Interface edits in an antibody Fv designed against a HicB-like antitoxin

The target was a bacterial protein containing a HicB-like antitoxin domain, with the sequence: MNYLVIIEKVGKDYSAYLPDVPGCLAKGRTKEETLKNIKLSFNVHVQVLEEDGIQLPKPKTEAKYISV

The starting binder was an antibody Fv: VH: QVQLVQSGAEVKKPGASVKVSCKASGYTFTSYAIQWVRQAPGQGLEWMGEINLINLFIEYTENFKDRVTMTRDTSTSTVYMELSSLRSEDTAVYYCARGIPFGGSKQQTGVWGQGTLVTVSS VL: DIQMTQSPSSLSASVGDRVTITCGASENIRNFLNWYQQKPGKAPKLLIYGATKLVDGVPSRFSGSGSGTDFTLTISSLQPEDFATYYCQNIWGLYYTFGQGTKVEIK

Computed backbone of the complex, before any changes:
Amino acid sequence: MNYLVIIEKVGKDYSAYLPDVPGCLAKGRTKEETLKNIKLSFNVHVQVLEEDGIQLPKPKTEAKYISV
Amino acid sequence: QVQLVQSGAEVKKPGASVKVSCKASGYTFTSYAIQWVRQAPGQGLEWMGEINLINLFIEYTENFKDRVTMTRDTSTSTVYMELSSLRSEDTAVYYCARGIPFGGSKQQTGVWGQGTLVTVSS
Amino acid sequence: DIQMTQSPSSLSASVGDRVTITCGASENIRNFLNWYQQKPGKAPKLLIYGATKLVDGVPSRFSGSGSGTDFTLTISSLQPEDFATYYCQNIWGLYYTFGQGTKVEIK
């Protein structure tokens, strides 16, 4: 199962989130660290949803580049 | 019952240090983060920093990074915040709060300690 | 740092009034914003997370709206127990900055 990750630079650091998993966020000093952290954040998010009895949303978001 | 219980009020002189404890219960301590927030009398909330209990990464705001130390004792499910070189303007209530590791917006971040008054006076 | 600006700083209202508090972020924080209620001598209480999501047990007269840089907390019919100070908090940036607070007082 694959979720889209959006990574953005915030100052000298990075923040990332999953559009299809509301509230799932991670931060890091590099893009590589941030991608590692978003996977760990996802696992925490799943654990929290299970504690609340809430089902994990399915992936539905895609990203495309367009030429301008 | 998910709970954060903090150590009692402290009176300190300028130049001293204070160490506030925050004991967690009712949840898996090492699966979350603990944030620290202070509030001077009559003032707003000021976020100080966070310890991530999964990877033990600590973030301090620029204003505090040279004076604040956060530590934890997993055996007692307790986080400590130590503020050194105290000034009168450090007089505040210090709160711990449960956070989501790596960030995120979830209702699980709604767990706060009762607050610890630290008074710094000559 | 992301700066959070609340408006107004204080307001007076009557029981039954609709109250609106705004919070502006200095940059786009998506929906990564919390709203808190704080009564004197008490820890803050989380009302809204993810800009719009009501915490279980919080009365439905509270609602949050907005995304990006402009956010609103609304109390549809003010009750006596709603007299408190309200804070927004950014959780997108490296530091989880709070707005300066909005004090809601009874007229």

The site spanned a target strand surface, a loop around Gly23 and a helix. In the starting model, the light chain covered Glu8, Tyr17, Leu25 and Lys27 on the strands, while heavy-chain CDR-H3 reached the loop and helical residues from Asn37 to Asp52. All structures and effects on binding were computed predictions, not measurements. Numbering is sequential along each chain and follows no antibody scheme. Each round edited the best design so far, called the parent sequence.

In round 1, light-chain R30A in CDR-L1 scored below the parent sequence. Arg30 had formed a salt bridge with target Glu8 and rested against Tyr17. Alanine has neither the charge nor the reach for this, which may explain why the variant could not be placed reliably.

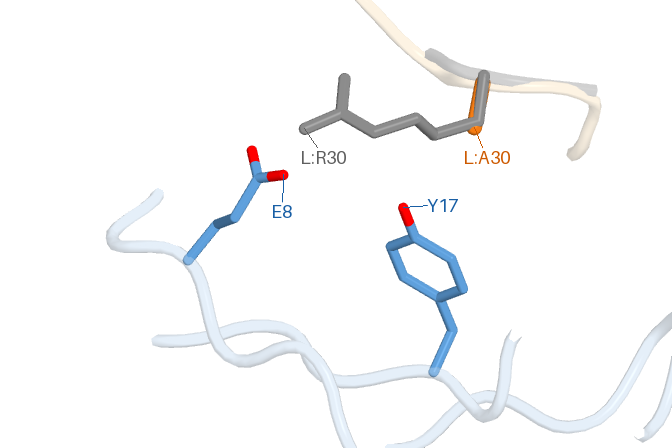
Light-chain R30A overlaid on the parent pose, with the old side chain in gray, the new one in orange, and target Glu8 and Tyr17 in blue. Dashes in these pictures mark polar contacts in a single prediction; a bond that most other predictions lack is treated as absent in the text.

Round 2 made light-chain I91T in CDR-L3, which left the modelled interface about level and was not kept. Ile91 had only grazed target Leu25 and Lys27, and threonine still grazed Leu25, so there was apparently little packing to lose.

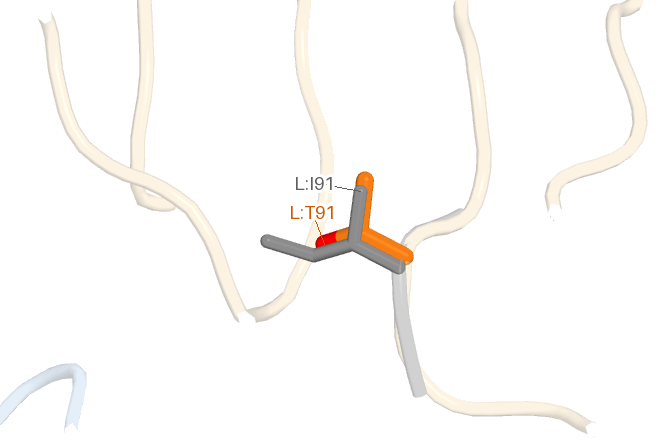
Light-chain I91T, with no target residue near enough to be drawn.

With light-chain F32L in round 3, the modelled interface deteriorated. This CDR-L1 phenylalanine had lain against target Tyr17, Gly23 and Leu25, whereas the variant had no dependable pose. Leucine is also hydrophobic, so the patch probably favored the broad, flat face of a ring.

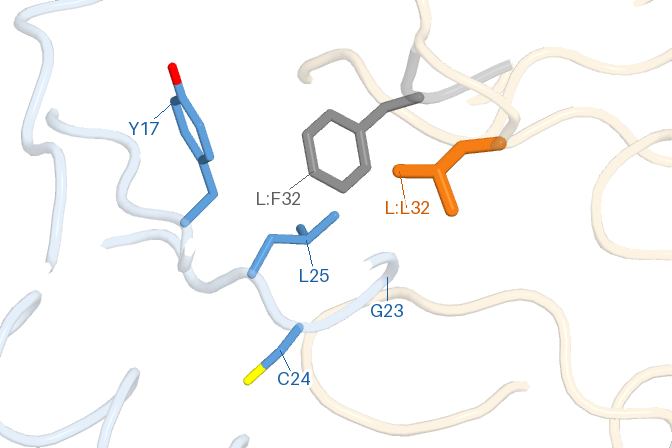
Light-chain F32L beside target Tyr17, Gly23, Cys24 and Leu25.

Heavy-chain Q108F, in CDR-H3, scored about the same as the parent sequence in round 4 and was not retained. Glutamine had packed against target Val48 and hydrogen-bonded to Asp52, while phenylalanine made no consistent contact. Heavy-chain Lys106 also lost its packing on target His45, but light-chain Leu94 gained contact with target Asp13, perhaps in compensation.

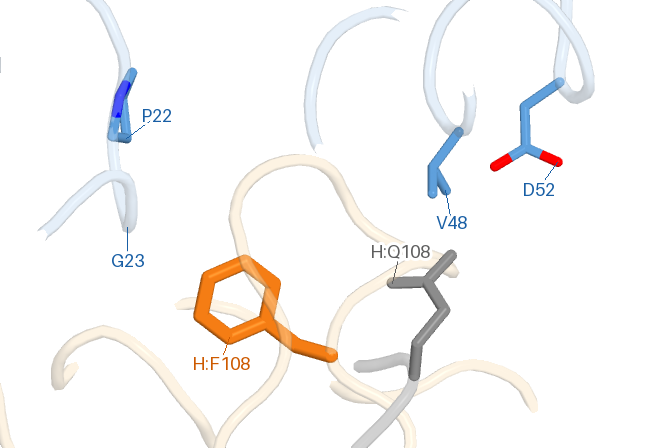
Heavy-chain Q108F with target Pro22, Gly23, Val48 and Asp52.

In round 5, light-chain W92N scored below the parent sequence. The CDR-L3 tryptophan had spread across target Glu8, Val10, Ser15, Tyr17 and Leu25, with its backbone hydrogen-bonded to Ser15. The small, polar asparagine presumably could not cover this surface, and placement of the binder became uncertain.

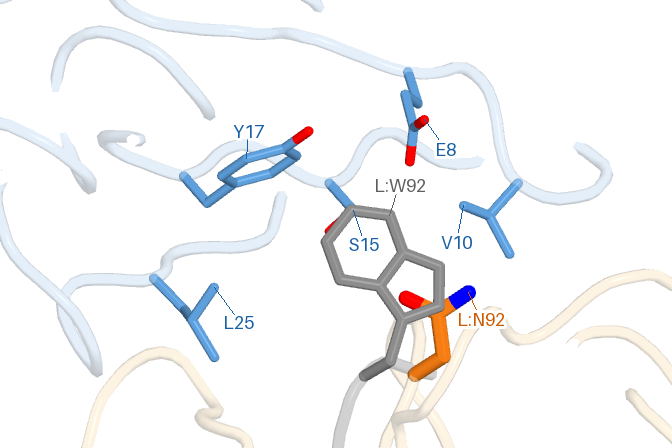
Light-chain W92N with target Glu8, Val10, Ser15, Tyr17 and Leu25.

Round 6 combined heavy-chain G104L with light-chain F32L, and the modelled interface deteriorated. No reliable pose emerged. Gly104 in CDR-H3 had only brushed target Gly23 and Leu25, residues also contacted by light-chain Phe32. Because F32L had already been unfavorable alone, the result said little about the glycine.

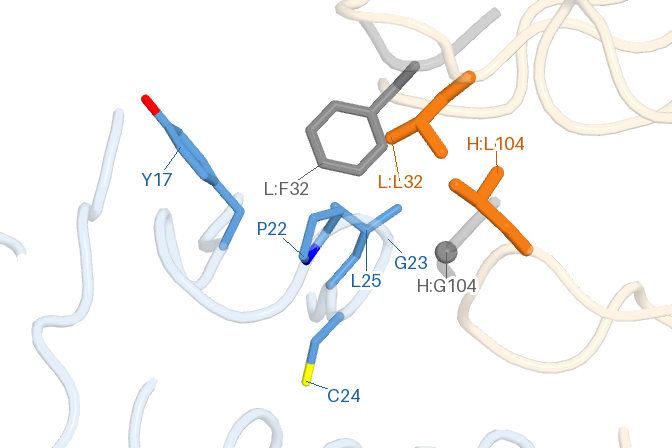
Light-chain F32L and heavy-chain G104L near target Tyr17, Pro22, Gly23 and Leu25.

The light-chain pair R30L and F32H, in round 7, scored below the parent sequence. Leucine could not replace the salt bridge to target Glu8, and histidine offered a smaller, more polar ring to Tyr17 and Leu25. Either edit could have accounted for the poorly defined complex.

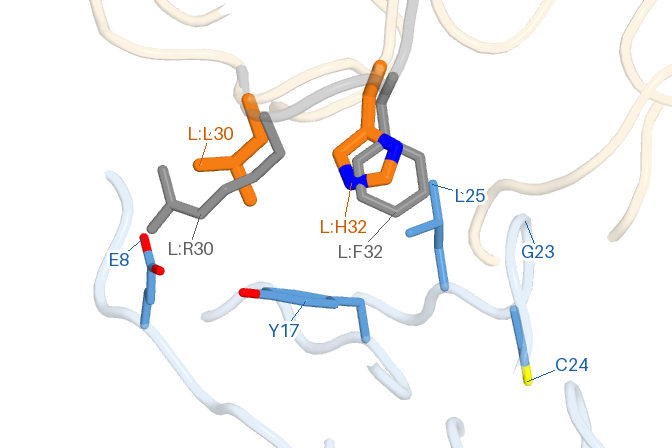
Light-chain R30L and F32H near target Glu8, Tyr17, Gly23 and Leu25.

Round 8 combined heavy-chain Y32M and P101F; the modelled interface improved, and the variant became the parent sequence. Tyr32 in CDR-H1 had packed on target Val48 and hydrogen-bonded to Glu51, whereas methionine had no stable partner. In CDR-H3, Pro101 had touched target Val44, and the larger phenylalanine reached both Val44 and His45.

The pose also shifted. In CDR-H2, heavy-chain Ile54 met target Leu40, and heavy-chain Asn55 packed against and hydrogen-bonded to target Asn37. Heavy-chain Phe102 left target Ala26, Asn37 and Leu40 and now lay on Pro22 and Gly23. A better fit along the helix was a plausible cause of the gain, but neither edit was tested alone.

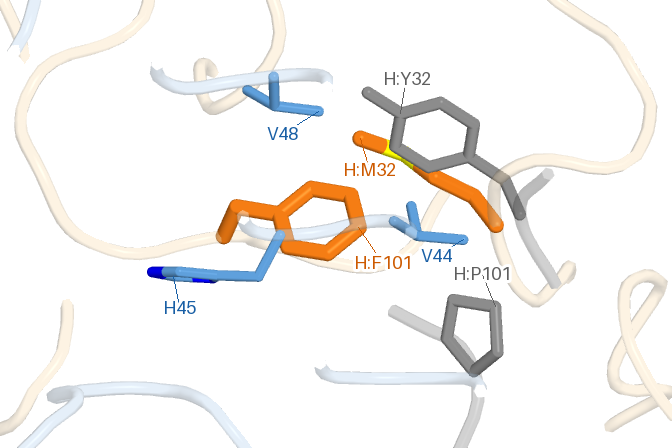
Heavy-chain Y32M and P101F near target Val44, His45 and Val48, with the old binder overlaid on the new pose.

In round 9, heavy-chain S105E made no appreciable difference and was set aside. In the shifted pose, this CDR-H3 serine hydrogen-bonded to target Asp52. Glutamate, which shares the charge of aspartate, made only marginal contact, suggesting that the bond had contributed little.

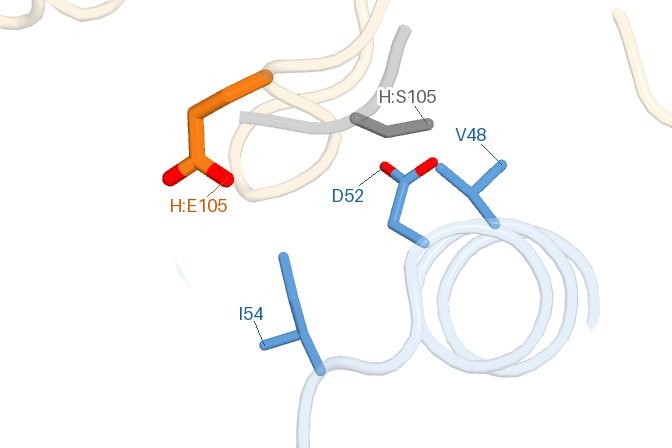
Heavy-chain S105E with target Val48, Asp52 and Ile54.

Heavy-chain F101P and G103P together scored below the parent sequence in round 10. The restored Pro101 gave up packing on target Val44 and His45 and only skimmed Gly23. Gly103 had lightly touched target Leu49 and Ile54, whereas Pro103 settled on Pro22 and Gly23. Among other changes, heavy-chain Asn55 lost its hydrogen bond to target Asn37. The lost helix contacts may have outweighed those gained, although the two edits could not be separated.

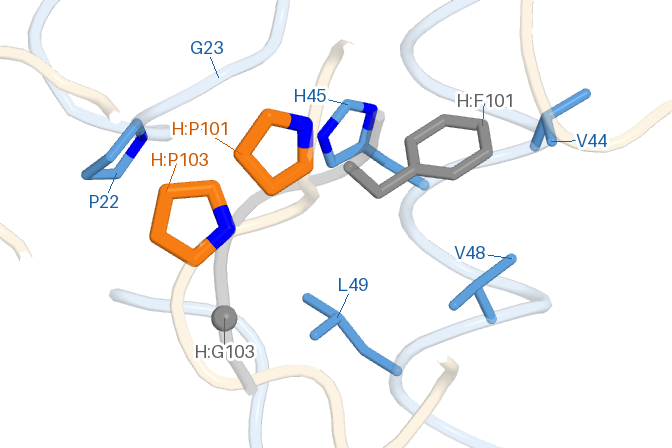
Heavy-chain F101P and G103P near target Pro22, Gly23, Val44 and His45.

With heavy-chain F102K in round 11, the modelled interface deteriorated sharply. The CDR-H3 ring had covered target Pro22 and Gly23, and the lysine variant could not be positioned with confidence. Proline and glycine offer a surface suited to an aromatic face but no countercharge, which probably made lysine a poor match.

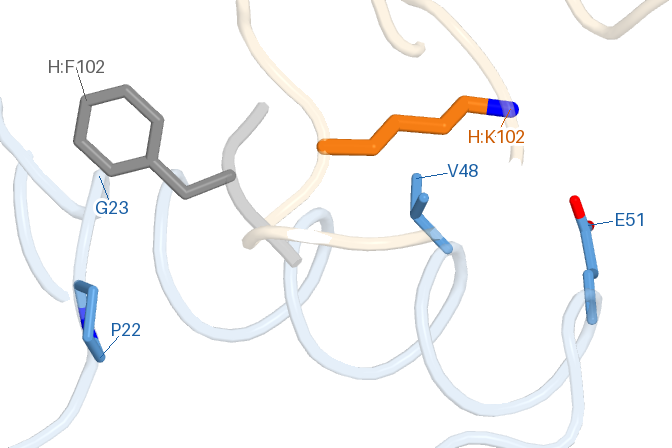
Heavy-chain F102K overlaid on the parent pose, with target Pro22, Gly23, Val48 and Glu51.

Round 12 paired heavy-chain F57Y with S105N and scored below the parent sequence. In CDR-H2, Phe57 had packed along target Lys27, Gly28 and Arg29, and tyrosine lost the Arg29 contact. Asn105 packed against target Asp52 and hydrogen-bonded to it through the backbone, while heavy-chain Asn55 lost its packing on target Asn37. The CDR-H2 losses were a possible cause, but neither edit was isolated.

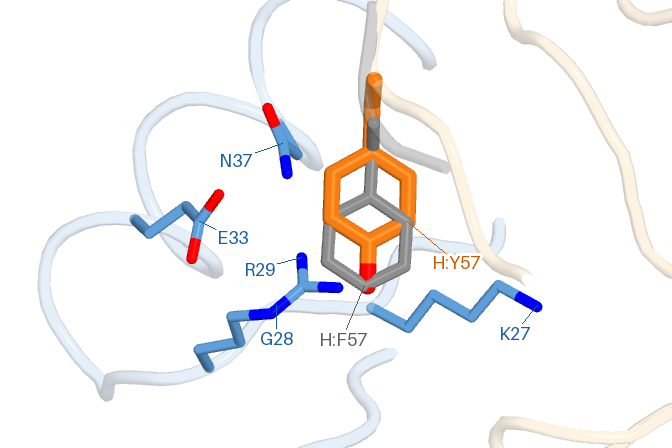
Heavy-chain F57Y with target Lys27, Gly28, Arg29, Glu33 and Asn37.

In round 13, light-chain R30H scored above the parent sequence and was carried forward. Arginine had made a salt bridge to target Glu8 and both hydrogen-bonded to and packed on Tyr17. Histidine hydrogen-bonded to Glu8 and packed against both residues. Nearby, light-chain Trp92 regained contact with target Val10 and its backbone bond to Ser15, and light-chain Tyr96 again met target Lys27. Heavy-chain Ile58 lost a backbone bond to target Arg29, but a like-charge approach between heavy-chain Glu59 and target Asp13 also disappeared. A compact polar ring may have let the light chain seat better while still engaging Glu8, as alanine and leucine could not.

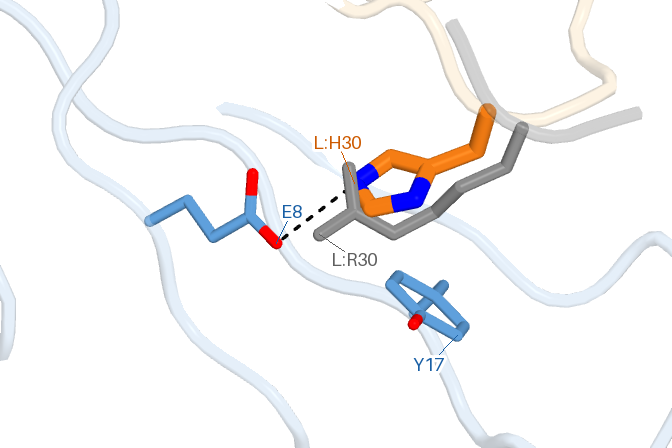
Light-chain R30H beside target Glu8 and Tyr17.

Heavy-chain F102L left the modelled interface essentially unchanged in round 14, and phenylalanine stayed. Leucine kept the packing on target Gly23 but not on Pro22. Unlike lysine, a nonpolar aliphatic side chain seemed to be tolerated here.

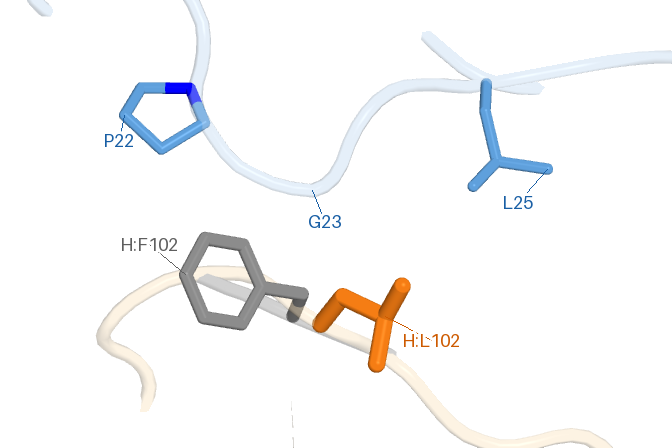
Heavy-chain F102L with target Pro22, Gly23 and Leu25.

In round 15, heavy-chain F102W scored far above the parent sequence and replaced it. Tryptophan lay on target Pro22 and Gly23, just as phenylalanine had, while hydrogen bonds from heavy-chain Ser105 and Gln107 to target Asp52 and Glu51, respectively, were lost. The larger ring may have covered the loop more fully, but the contacts alone did not explain so large a gain.

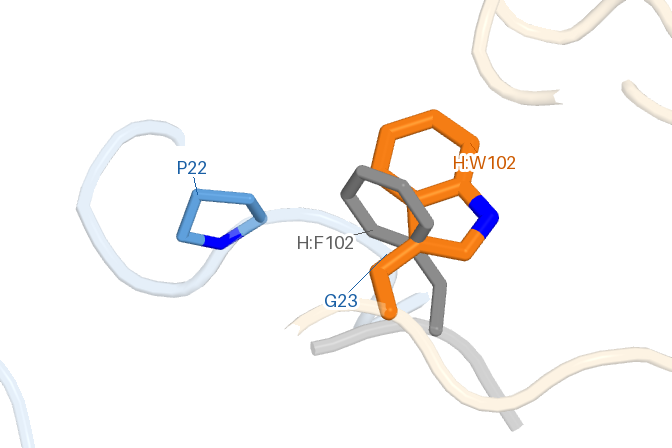
Heavy-chain F102W beside target Pro22 and Gly23.

Round 16 tested heavy-chain G103P alone, and the modelled interface deteriorated. Where glycine had scarcely reached target Leu49 and Ile54, proline packed on His45, Val48 and Leu49. Heavy-chain Gln107 recovered its bond to target Glu51, but heavy-chain Phe101 lost contact with target Leu49. Despite its added contacts, proline may have restricted the backbone that positioned the neighboring aromatic rings, a reading consistent with round 10.

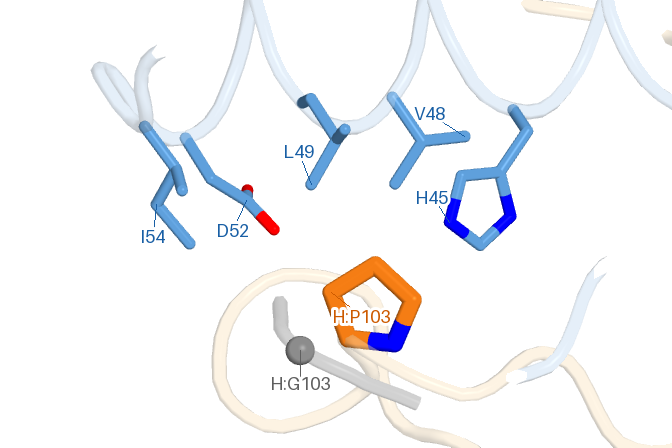
Heavy-chain G103P with target His45, Val48, Leu49, Asp52 and Ile54.

With heavy-chain F57Q in round 17, the modelled interface improved, and the edit was kept. Phenylalanine had rested on target Lys27, Gly28, Arg29 and Glu33, a largely charged patch. Glutamine instead hydrogen-bonded to Glu33 and Asn37. Its flexible amide, able to donate and accept hydrogen bonds, probably suited these polar surroundings better than an aromatic ring.

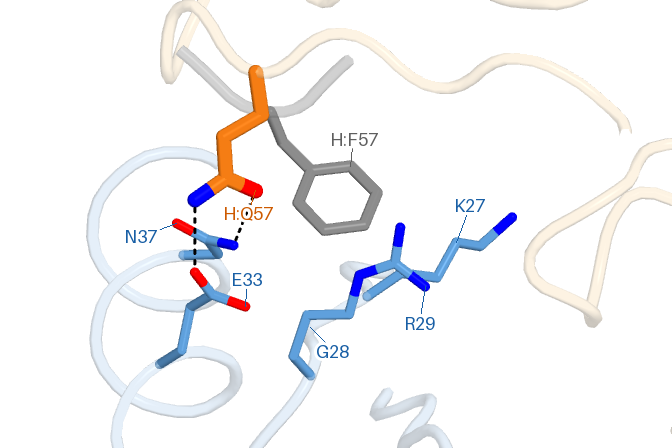
Heavy-chain F57Q with target Lys27, Gly28, Arg29, Glu33 and Asn37.

The best design overall carried heavy-chain Y32M, F57Q, P101F and F102W together with light-chain R30H. It scored far above the starting design, and its interface was predicted with confidence.

Its sequence was: VH: QVQLVQSGAEVKKPGASVKVSCKASGYTFTSMAIQWVRQAPGQGLEWMGEINLINLQIEYTENFKDRVTMTRDTSTSTVYMELSSLRSEDTAVYYCARGIFWGGSKQQTGVWGQGTLVTVSS VL: DIQMTQSPSSLSASVGDRVTITCGASENIHNFLNWYQQKPGKAPKLLIYGATKLVDGVPSRFSGSGSGTDFTLTISSLQPEDFATYYCQNIWGLYYTFGQGTKVEIK

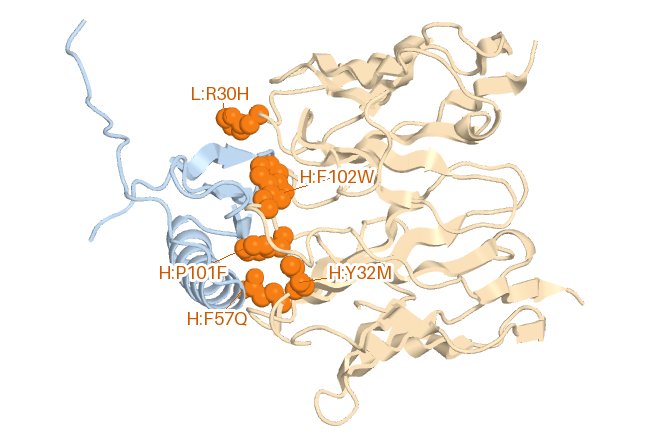
The whole final complex, with the target in pale blue, the binder in pale orange and the side chains that differ from the start as orange spheres.

On the target strands, the predictions favored light-chain rings: Trp92 across Glu8, Val10 and Ser15 to Tyr17, Phe32 against Tyr17 and Leu25, and the polar His30 hydrogen-bonded to Glu8. Over target Pro22 and Gly23 they favored a large hydrophobic side chain at heavy-chain position 102, with tryptophan the best of those tried. Along the helix, the preferred model placed heavy-chain Ile54 and Phe101 on the nonpolar target residues Leu40, Val44 and Val48, and the amides of heavy-chain Asn55 and Gln57 at target Asn37 and Glu33. Heavy-chain Glu59 added a salt bridge to target Arg29.

The predictions disfavored shrinking light-chain Phe32 or Trp92, cutting light-chain position 30 back to alanine, and placing lysine at heavy-chain position 102 or proline at 103. Single edits at light-chain position 91 and heavy-chain positions 105 and 108 changed little. Overall, they favored matching each side chain to the local shape and polarity of the target over simply adding contacts.